# Reading an antibody interface with a DUF3781 protein

A lysine projects from a target helix into the starting antibody, where nonpolar side chains pack against it and acidic ones meet its charge. It belongs to a DUF3781 domain-containing protein from the Terrabacteria group.

Target sequence: MNIGDFLNRKLWENDMMSDRVILIDNIDEIHTTEMGADRIRRNLKLENVDVVEYCKDKIMDENCHIYRQGKNWYCEIDSVKITVNYYSYTIITAHIIK

Starting antibody Fv: VH: QVQLVQSGAEVKKPGSSVKVSCKASGYGIDYFLISWVRQAPGQGLEYLGIIALYDGEANYNEKFKGRVTITADKSTSTAYMELSSLRSEDTAVYYCARVQLPPGDITANLRVWGQGTMVTVSS VL: DVVMTQSPLSLPVTLGQPASISCRSSQSLDPNSGNSGLYWFQQRPGQSPRRLIYKFSNRSSGVPDRFSGSGSGTDFTLKISRVEAEDVGVYYCMQSNDDSVTFGQGTKLEIK

Predicted starting complex, target first:
């Protein structure tokens, strides 16, 4: 078995793993733009907070429901929904649900 | 945070074997893929093989097949690399490195590296 | 196996000047394949390698934007727009495909 076949088989097993485990394993890749940070700050009504660290803390909370749909991770906790691009780990948006 | 901590330096005689350990810590550790890479003094890097911690299945660089054995102990989150029939040419720093399979990157991408283990083979 | 050839092998640079390191592969590398990748690593004196660039041109987390990777086919380049003292070390390209994982010989970057 060459390394490509080996890794593809392990990827197939990863696709059966929890979306939570995959996203949290990559938590340090999470980032956003200045415009994205300003939008998230407005949407979540945050003041004097590092938006990226706030979102990472929410995602890391064991009560956060994490699922993939299309090209995004969706992370739902405490009436907050955080959207992260699956490929780039960019926080696209975050907003209050309800 | 993912961390890989390796065992200490070793001095070995030709013809013997060496076994280097790599203890992993971090989130999602059961899904870790650990590869091994070596670097002879003043030389470049050479890939040896890879193992999945959760099932202990390994894949080897064909160049080293028969001399390298890569194993895992899931209960301690530790990977091992054993090199047999040592020669002076095997003198090198041995690194473990973590491979991760994000979307679009199904390769030995060596994202996180251990601190290295110096193995010296001399008579 | 895919042979990776770096040039130059030694690169003295004045602080603040740009630096460019070439890497050539013996086979074409397909950037649209998930099973093919081209990577750049930095190894500072006495340290483990650190990944700078993954999958051809993507910077790893925490890597300054003065580092960039480019190229296609068989010819790839790592550029440093302004060399800083902390950039001293050896730089390696690496390819990973279905059959092999192979490194270039390394390029030693020094401040002159």
């Amino acid at each position: 078995m060459n390394i490509g076949d080996f890794l593809n088989r392990k990827l197939w097993e990863n696709d059966m793993m929890s979306d939570r485990v995959i996203l949290i394993d990559n938590i340090d890749e999470i980032h956003t733009t200045e415009m994205g940070a300003d939008r998230i700050r407005r949407n979540l009504k945050l003041e004097n907070v590092d938006v990226v660290e706030y979102c990472k803390d929410k995602i890391m909370d064991e009560n956060c429901h994490i699922y993939r749909q299309g090209k995004n991770w969706y992370c739902e906790i405490d009436s907050v929904k955080i959207t992260v691009n699956y490929y780039s780990y960019t926080i696209i948006t975050a907003h209050i649900i309800k | 945070q993912v961390q890989l901590v390796q065992s200490g330096a070793e001095v070995k005689k030709p013809g013997s074997s060496v076994k280097v350990s790599c203890k992993a810590s971090g989130y999602g550790i059961d899904y870790f893929l650990i590869s091994w890479v070596r670097q002879a003094p003043g030389q470049g890097l050479e890939y040896l093989g890879i193992i999945a911690l959760y099932d202990g299945e390994a894949n080897y660089n064909e160049k080293f097949k028969g001399r390298v054995t890569i194993t895992a102990d899931k209960s301690t989150s530790t990977a091992y690399m054993e090199l047999s029939s040592l020669r002076s040419e095997d003198t090198a720093v041995y690194y473990c490195a973590r491979v991760q399979l994000p979307p679009g990157d199904i390769t030995a991408n060596l994202r996180v590296w251990g601190q290295g283990t110096m193995v010296t083979v001399s008579s | 196996d895919v042979v990776m050839t770096q040039s130059p092998l030694s690169l003295p640079v004045t602080l603040g000047q740009p630096a460019s390191i070439s890497c050539r592969s013996s086979q074409s590398l397909d950037p649209n394949s998930g099973n093919s990748g081209l990577y750049w690593f930095q190894q500072r004196p006495g340290q483990s390698p650190r990944r700078l660039i993954y999958k051809f041109s993507n910077r790893s987390s925490g890597v300054p934007d003065r580092f960039s990777g480019s190229g296609s086919g068989t010819d790839f380049t790592l550029k440093i727009s302004r060399v800083e003292a902390e950039d001293v070390g050896v730089y390696y390209c690496m390819q990973s495909n279905d059959d092999s994982v192979t490194f270039g010989q390394g390029t030693k970057l020094e401040i002159k």

That lysine is Lys10. Binder residues carry HC or LC for heavy or light chain, and unprefixed residues are the target's. Numbering is sequential along each chain rather than by an antibody scheme. All structures here are computed models, and the binding outcomes are predictions rather than measurements. Each round modifies the parent sequence, the best design so far.

## Round 1

Q: What happens on changing HC Tyr54 to Lys and HC Pro103 to Phe?

A: The pair is predicted to be neutral, so the parent sequence stays. HC Lys54 gives up the tyrosine's hydrogen bond to Glu13. Where proline rested against Tyr86, HC Phe103 only grazes Tyr86, Tyr87 and Tyr89.

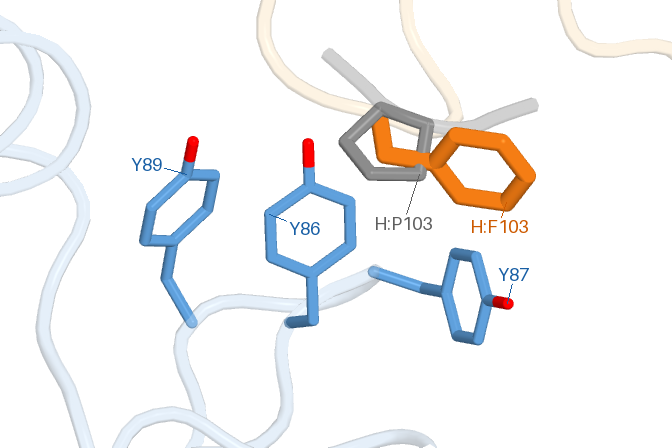
HC Pro103 to Phe near Tyr86, Tyr87 and Tyr89, with the old side chain gray, the new one orange and target residues blue. In every panel, a dashed line is a polar contact in that particular model; the text counts only contacts that most of the models share.

## Round 2

Q: How do HC Phe32 to Leu, HC Arg98 to Ser and LC Ser61 to Thr fare?

A: Expected binding is about the same, and none is kept. The salt bridge from HC Arg98 to Asp25 disappears, suggesting it is dispensable here. LC Thr61 retains a hydroxyl and, with it, the hydrogen bond to the Asp28 backbone.

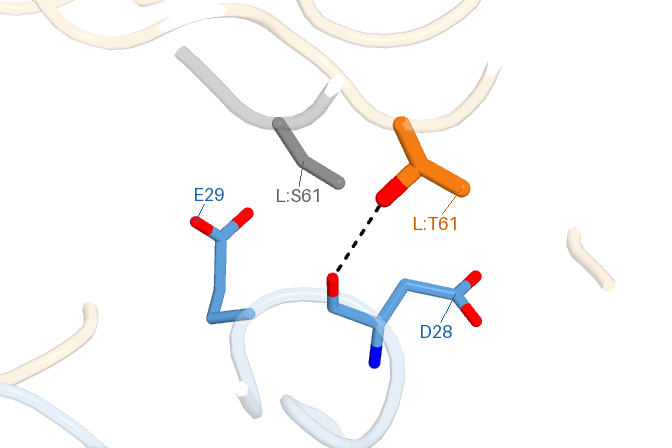
LC Ser61 to Thr beside Asp28 and Glu29.

## Round 3

Q: What about HC Ala108 to Val, HC Arg111 to Ala and LC Ser33 to Asp?

A: The set is predicted to be neutral and is dropped. HC Ala111 loses arginine's bonds to Asn26 and Glu29, HC Val108 still just brushes Ile3 and Leu7, and LC Asp33 makes no lasting contact. The contacts do not explain why the losses are tolerated.

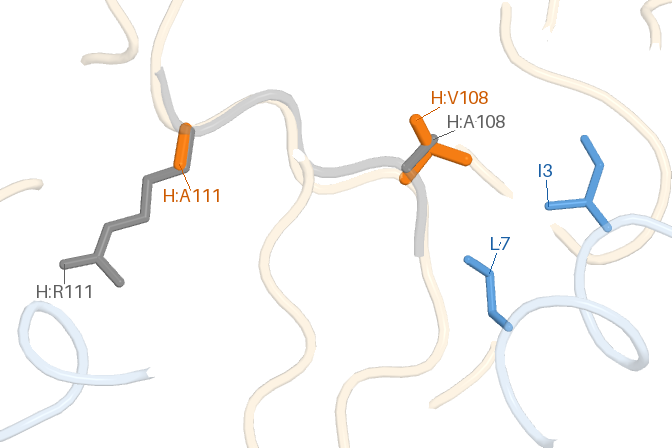
HC Arg111 to Ala and HC Ala108 to Val, with Ile3 and Leu7, the old binder overlaid on the new pose.

## Round 4

Q: Suppose HC Ala108 to Val and HC Arg111 to Ala come with LC Ser36 to Thr instead?

A: Again the prediction is neutral, and the parent sequence stands. Glu29 loses its salt bridge but gains a hydrogen bond from LC Tyr54, which may compensate. LC Thr36, like the serine, has no stable target partner.

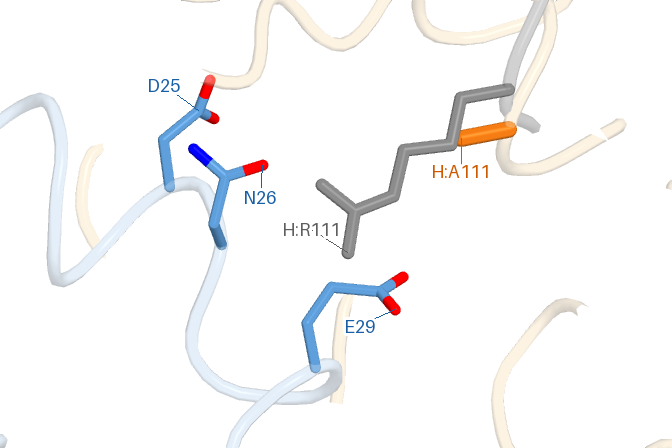
HC Arg111 to Ala near Asp25, Asn26 and Glu29.

## Round 5

Q: What follows from HC Tyr31 to Arg, HC Leu101 to Phe and LC Ser100 to Glu?

A: This is expected to be an equivalent binder and is set aside. HC Arg31 adds a salt bridge to Asp25 while HC Arg98 loses its own, perhaps an even trade. HC Phe101 covers Leu7, Lys10 and Leu11, as leucine did.

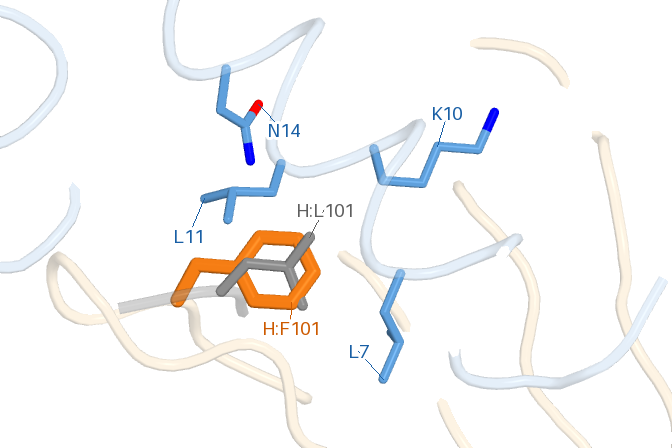
HC Leu101 to Phe among Leu7, Lys10, Leu11 and Asn14.

## Round 6

Q: Where do HC Arg111 to Lys, LC Asn58 to Leu and LC Ser61 to Met lead?

A: Their predicted effect is neutral, so none is retained. HC Lys111 preserves the charge pairing with Glu29 but not the hydrogen bond to Asn26. LC Met61 exchanges a hydrogen bond to Asp28 for packing against it.

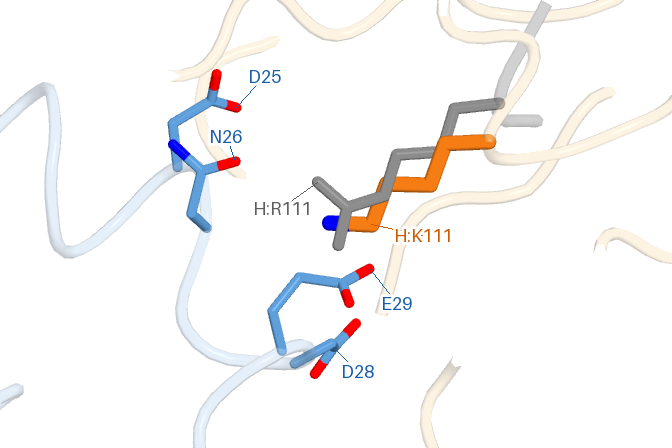
HC Arg111 to Lys with Asp25, Asn26, Asp28 and Glu29.

## Round 7

Q: What comes of changing HC Pro102 to Arg and HC Pro103 to Phe, neighbors in CDR-H3?

A: The pair is predicted to be beneficial and enters the parent sequence. HC Pro102 hardly reached Tyr89, whereas arginine lies against Tyr89 and Asn26 and forms a salt bridge with Glu29. HC Phe103 extends beyond Tyr86 to Ile22, Arg68, Trp73 and Tyr87, a largely aromatic patch suited to a ring. The same phenylalanine made only glancing contact in round 1, so replacing the neighboring proline may help seat it.

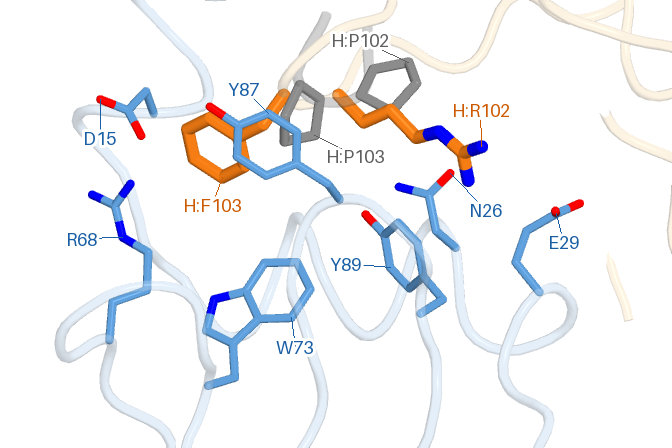
HC Pro102 to Arg and HC Pro103 to Phe with Asn26, Glu29, Arg68, Trp73, Tyr87 and Tyr89.

## Round 8

Q: How does the design respond to LC Tyr54 to Phe and LC Asn97 to His?

A: Predicted binding holds level, and neither is adopted. Without the hydroxyl, LC Phe54 cannot make the hydrogen bond to Glu29 that appeared in round 7, apparently a minor contact. LC His97 remains peripheral, near Ile3.

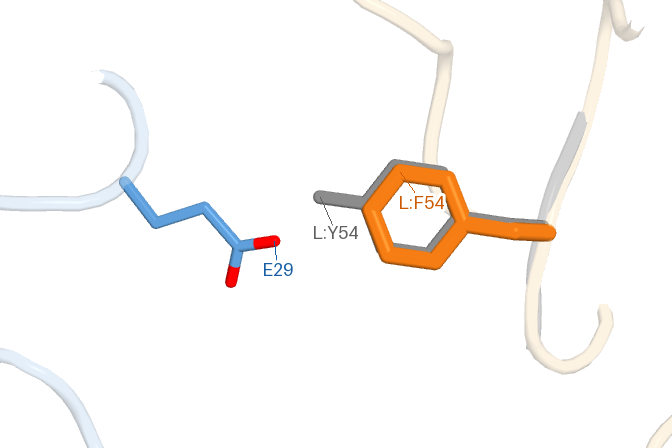
LC Tyr54 to Phe beside Glu29, the old binder overlaid on the new pose.

## Round 9

Q: And HC Ala52 to Val, HC Arg98 to Leu and LC Tyr54 to Leu?

A: The variant is expected to be a weaker binder and is discarded. The leucines forfeit the salt bridge to Asp25 and the hydrogen bond to Glu29, while HC Val52 touches Phe6 as well as Lys10. Each polar loss was tolerated earlier, so their combination, or crowding by valine, may be responsible.

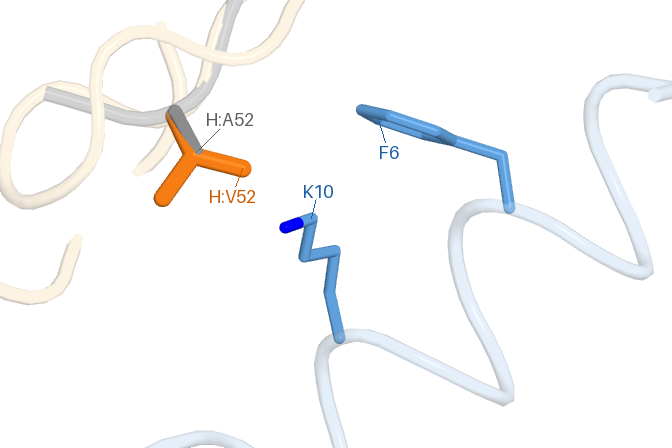
HC Ala52 to Val with Phe6 and Lys10, the old binder overlaid on the new pose.

## Round 10

Q: What do LC Asn35 to His and LC Asp98 to Gln do?

A: Together they are predicted to be neutral and go no further. LC His35 packs against Asn8 instead of hydrogen bonding to it. LC Gln98 adds a hydrogen bond to Asp5 and keeps the backbone bonds to Ile3 and Gly4.

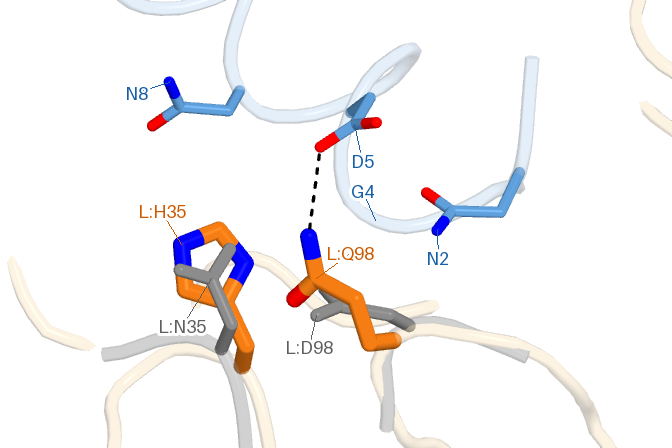
LC Asn35 to His and LC Asp98 to Gln near Asn2, Gly4, Asp5 and Asn8.

## Round 11

Q: What if LC Tyr54 to Leu accompanies LC Asp98 to Ser?

A: Little change in binding is expected, and the parent sequence remains. LC Ser98 still bonds to Ile3 and Gly4 through its backbone, which may explain why the side chain can vary. LC Leu54 loses Glu29 again, so that loss alone seems unlikely to explain round 9.

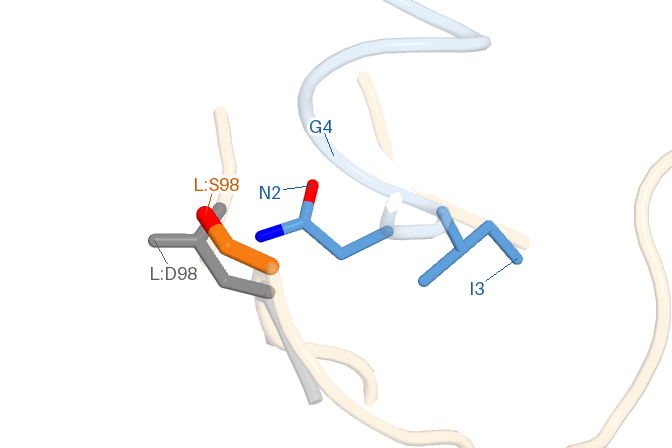
LC Asp98 to Ser beside Asn2, Ile3 and Gly4.

## Round 12

Q: How do HC Arg102 to Val and LC Asn97 to Ser turn out?

A: They are predicted to be deleterious and are rejected. HC Val102 loses the Glu29 salt bridge and the packing against Asn26 and Tyr89, and HC Phe103 lets go of Ile22 and Trp73. LC Ser97 stays marginal, making the missing arginine the likelier cause.

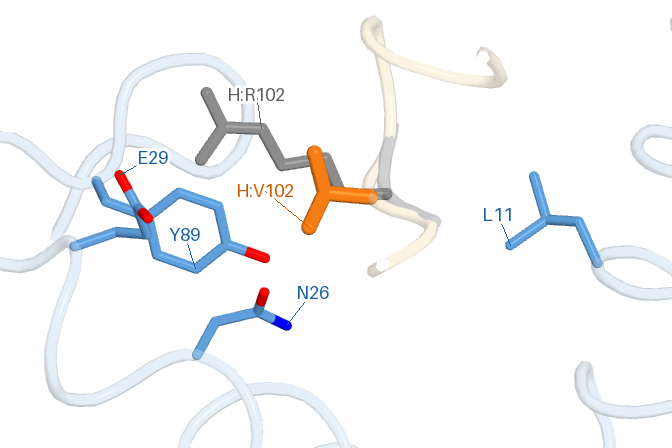
HC Arg102 to Val with Leu11, Asn26, Glu29 and Tyr89.

## Round 13

Q: What is the effect of HC Ile106 to Asp with LC Tyr54 to Trp?

A: A weaker binder is expected, so both are left behind. Isoleucine lay against Leu7, Asn8 and Leu11, but HC Asp106 only skims Leu11, and a carboxylate probably suits these leucines poorly. LC Trp54 also loses the Glu29 bond, so the cause is not isolated.

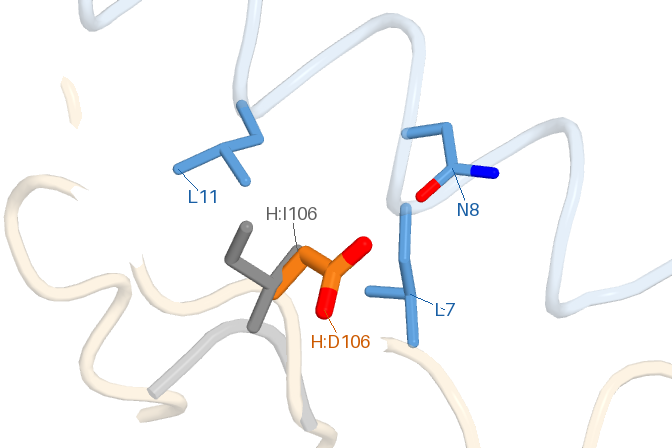
HC Ile106 to Asp near Leu7, Asn8 and Leu11.

## Round 14

Q: What about HC Ile106 to Thr, HC Ala108 to Val and LC Asp98 to Asn?

A: This combination is predicted to be beneficial and becomes the parent sequence. Small, uncharged HC Thr106 leaves the leucines and sits against Gly4 and Asn8. HC Val108 still touches the target only lightly, and LC Asn98 keeps the backbone bonds. Elsewhere, HC Tyr27 gains contacts with Arg20 and Val21. No single substitution can take the credit.

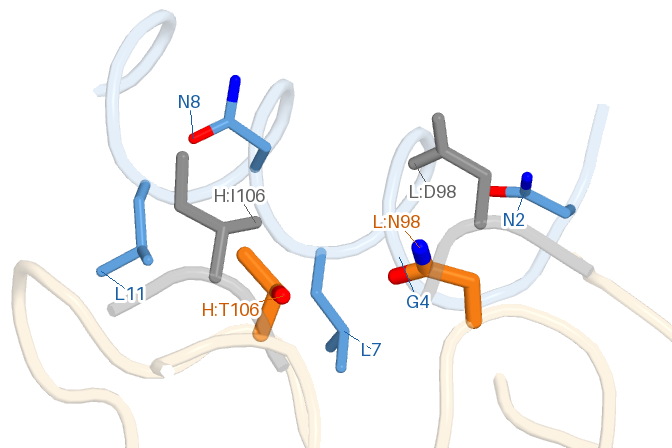
HC Ile106 to Thr and LC Asp98 to Asn with Asn2, Gly4, Leu7, Asn8 and Leu11.

## Round 15

Q: What results from HC Tyr27 to Leu, HC Tyr54 to Asn and HC Glu57 to Arg?

A: The prediction is neutral, leaving the parent sequence unchanged. HC Arg57 replaces salt bridges to Arg9 and Lys10 with a like charge near Arg9, and HC Leu27 nearly loses Arg20. HC Asn54 gains a hydrogen bond to Lys10, but the contacts do not fully explain this tolerance.

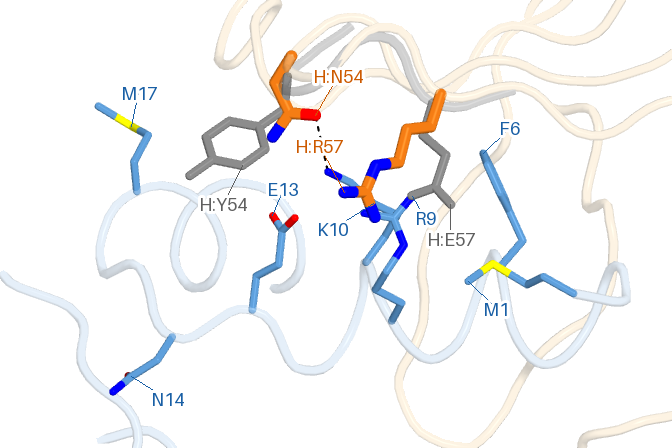
HC Glu57 to Arg and HC Tyr54 to Asn around Phe6, Arg9, Lys10 and Glu13.

## Round 16

Q: How do HC Glu57 to Asp, HC Asn59 to Thr and LC Ser100 to Thr compare?

A: They are expected to give a comparable binder and are not kept. The chemistry is largely conserved: HC Asp57 still pairs with Arg9 and Lys10, and HC Thr59 still bonds to the Met1 backbone and rests on Phe6.

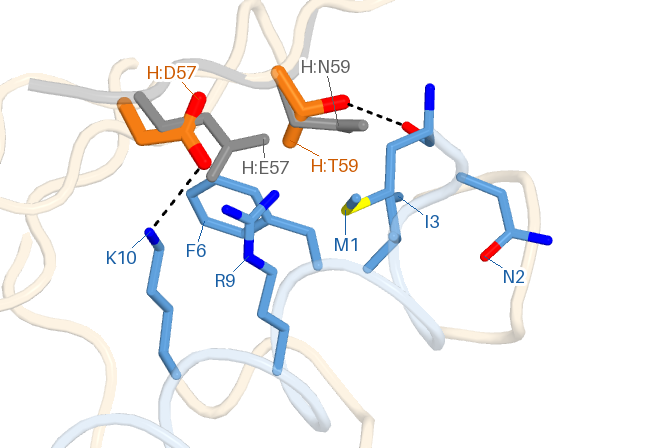
HC Glu57 to Asp and HC Asn59 to Thr near Met1, Phe6, Arg9 and Lys10.

## Round 17

Q: What happens with HC Ile29 to Ala and HC Tyr54 to Lys?

A: The result is expected to be a stronger binder, and both are carried forward. Tyrosine was only grazing Asn14, whereas HC Lys54 forms salt bridges with Glu13 and Asp15. Charge pairing plausibly helps, but this lysine made no such bridges in round 1. It may depend on intervening substitutions or on HC Ala29, which itself has no stable target contact.

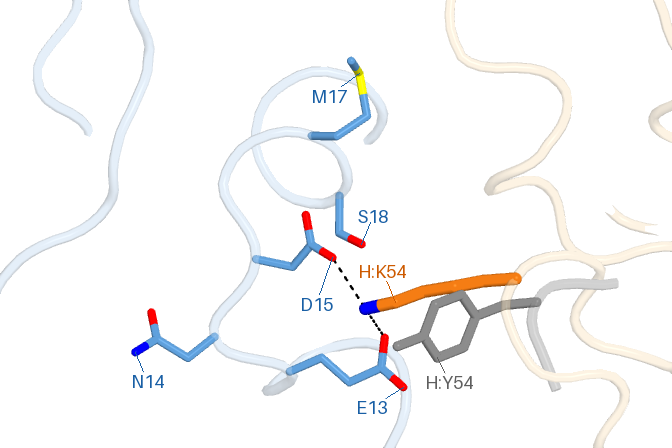
HC Tyr54 to Lys beside Glu13, Asn14 and Asp15.

## Round 18

Q: Where do HC Asn59 to Ile, HC Leu101 to Val and HC Phe103 to Val take the design?

A: The set is predicted to be deleterious, and the parent sequence stays. HC Val103 cannot match the ring's reach to Ile22, Arg68 and Trp73. HC Ile59 loses the hydrogen bond to Met1, HC Val101 trades Leu11 for Met17, and the HC Lys54 salt bridges vanish. Any of these may contribute.

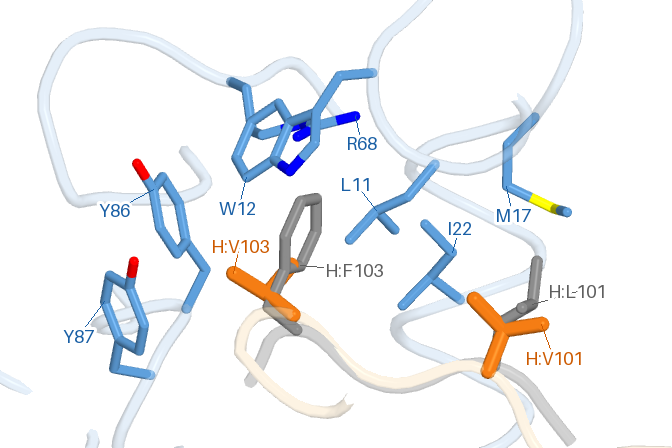
HC Phe103 to Val and HC Leu101 to Val among Leu11, Trp12, Met17, Ile22, Arg68, Tyr86 and Tyr87.

## What this target wants

The best design comes from round 17 and is predicted to be a far stronger binder than the start, with a confidently modeled interface. It carries HC Ala29, HC Lys54, HC Arg102, HC Phe103, HC Thr106, HC Val108 and LC Asn98.

Final sequence: VH: QVQLVQSGAEVKKPGSSVKVSCKASGYGADYFLISWVRQAPGQGLEYLGIIALKDGEANYNEKFKGRVTITADKSTSTAYMELSSLRSEDTAVYYCARVQLRFGDTTVNLRVWGQGTMVTVSS VL: DVVMTQSPLSLPVTLGQPASISCRSSQSLDPNSGNSGLYWFQQRPGQSPRRLIYKFSNRSSGVPDRFSGSGSGTDFTLKISRVEAEDVGVYYCMQSNNDSVTFGQGTKLEIK

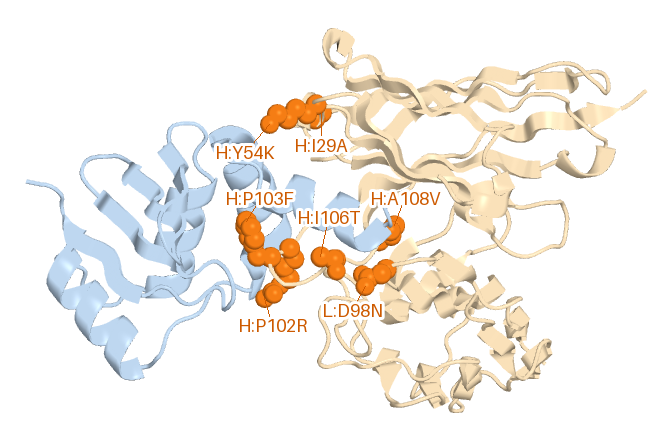
The whole final complex, target pale blue and binder pale orange, with side chains that differ from the start as orange spheres.

The predictions favor a CDR-H3 with an aromatic ring at HC 103, set among Leu11, Trp12, Ile22, Arg68, Trp73, Tyr86 and Tyr87, next to a long, positive side chain at HC 102 that reaches Glu29. In that setting they also favor lysine at HC 54, facing Glu13 and Asp15, and an uncharged residue such as threonine at HC 106. These preferences are inferred from substitutions made in groups.

Around this core, HC Leu101 supplies nonpolar packing and LC 98 holds Ile3 and Gly4 through its backbone, accepting several polar side chains. Acids at HC 55 and HC 57 meet Lys10, although the HC 57 charge appears negotiable.

The predictions argue against shrinking HC 102 or HC 103 to valine, placing an acid at HC 106 alongside tryptophan at LC 54, and enlarging HC 52 while removing polar contacts to both Asp25 and Glu29.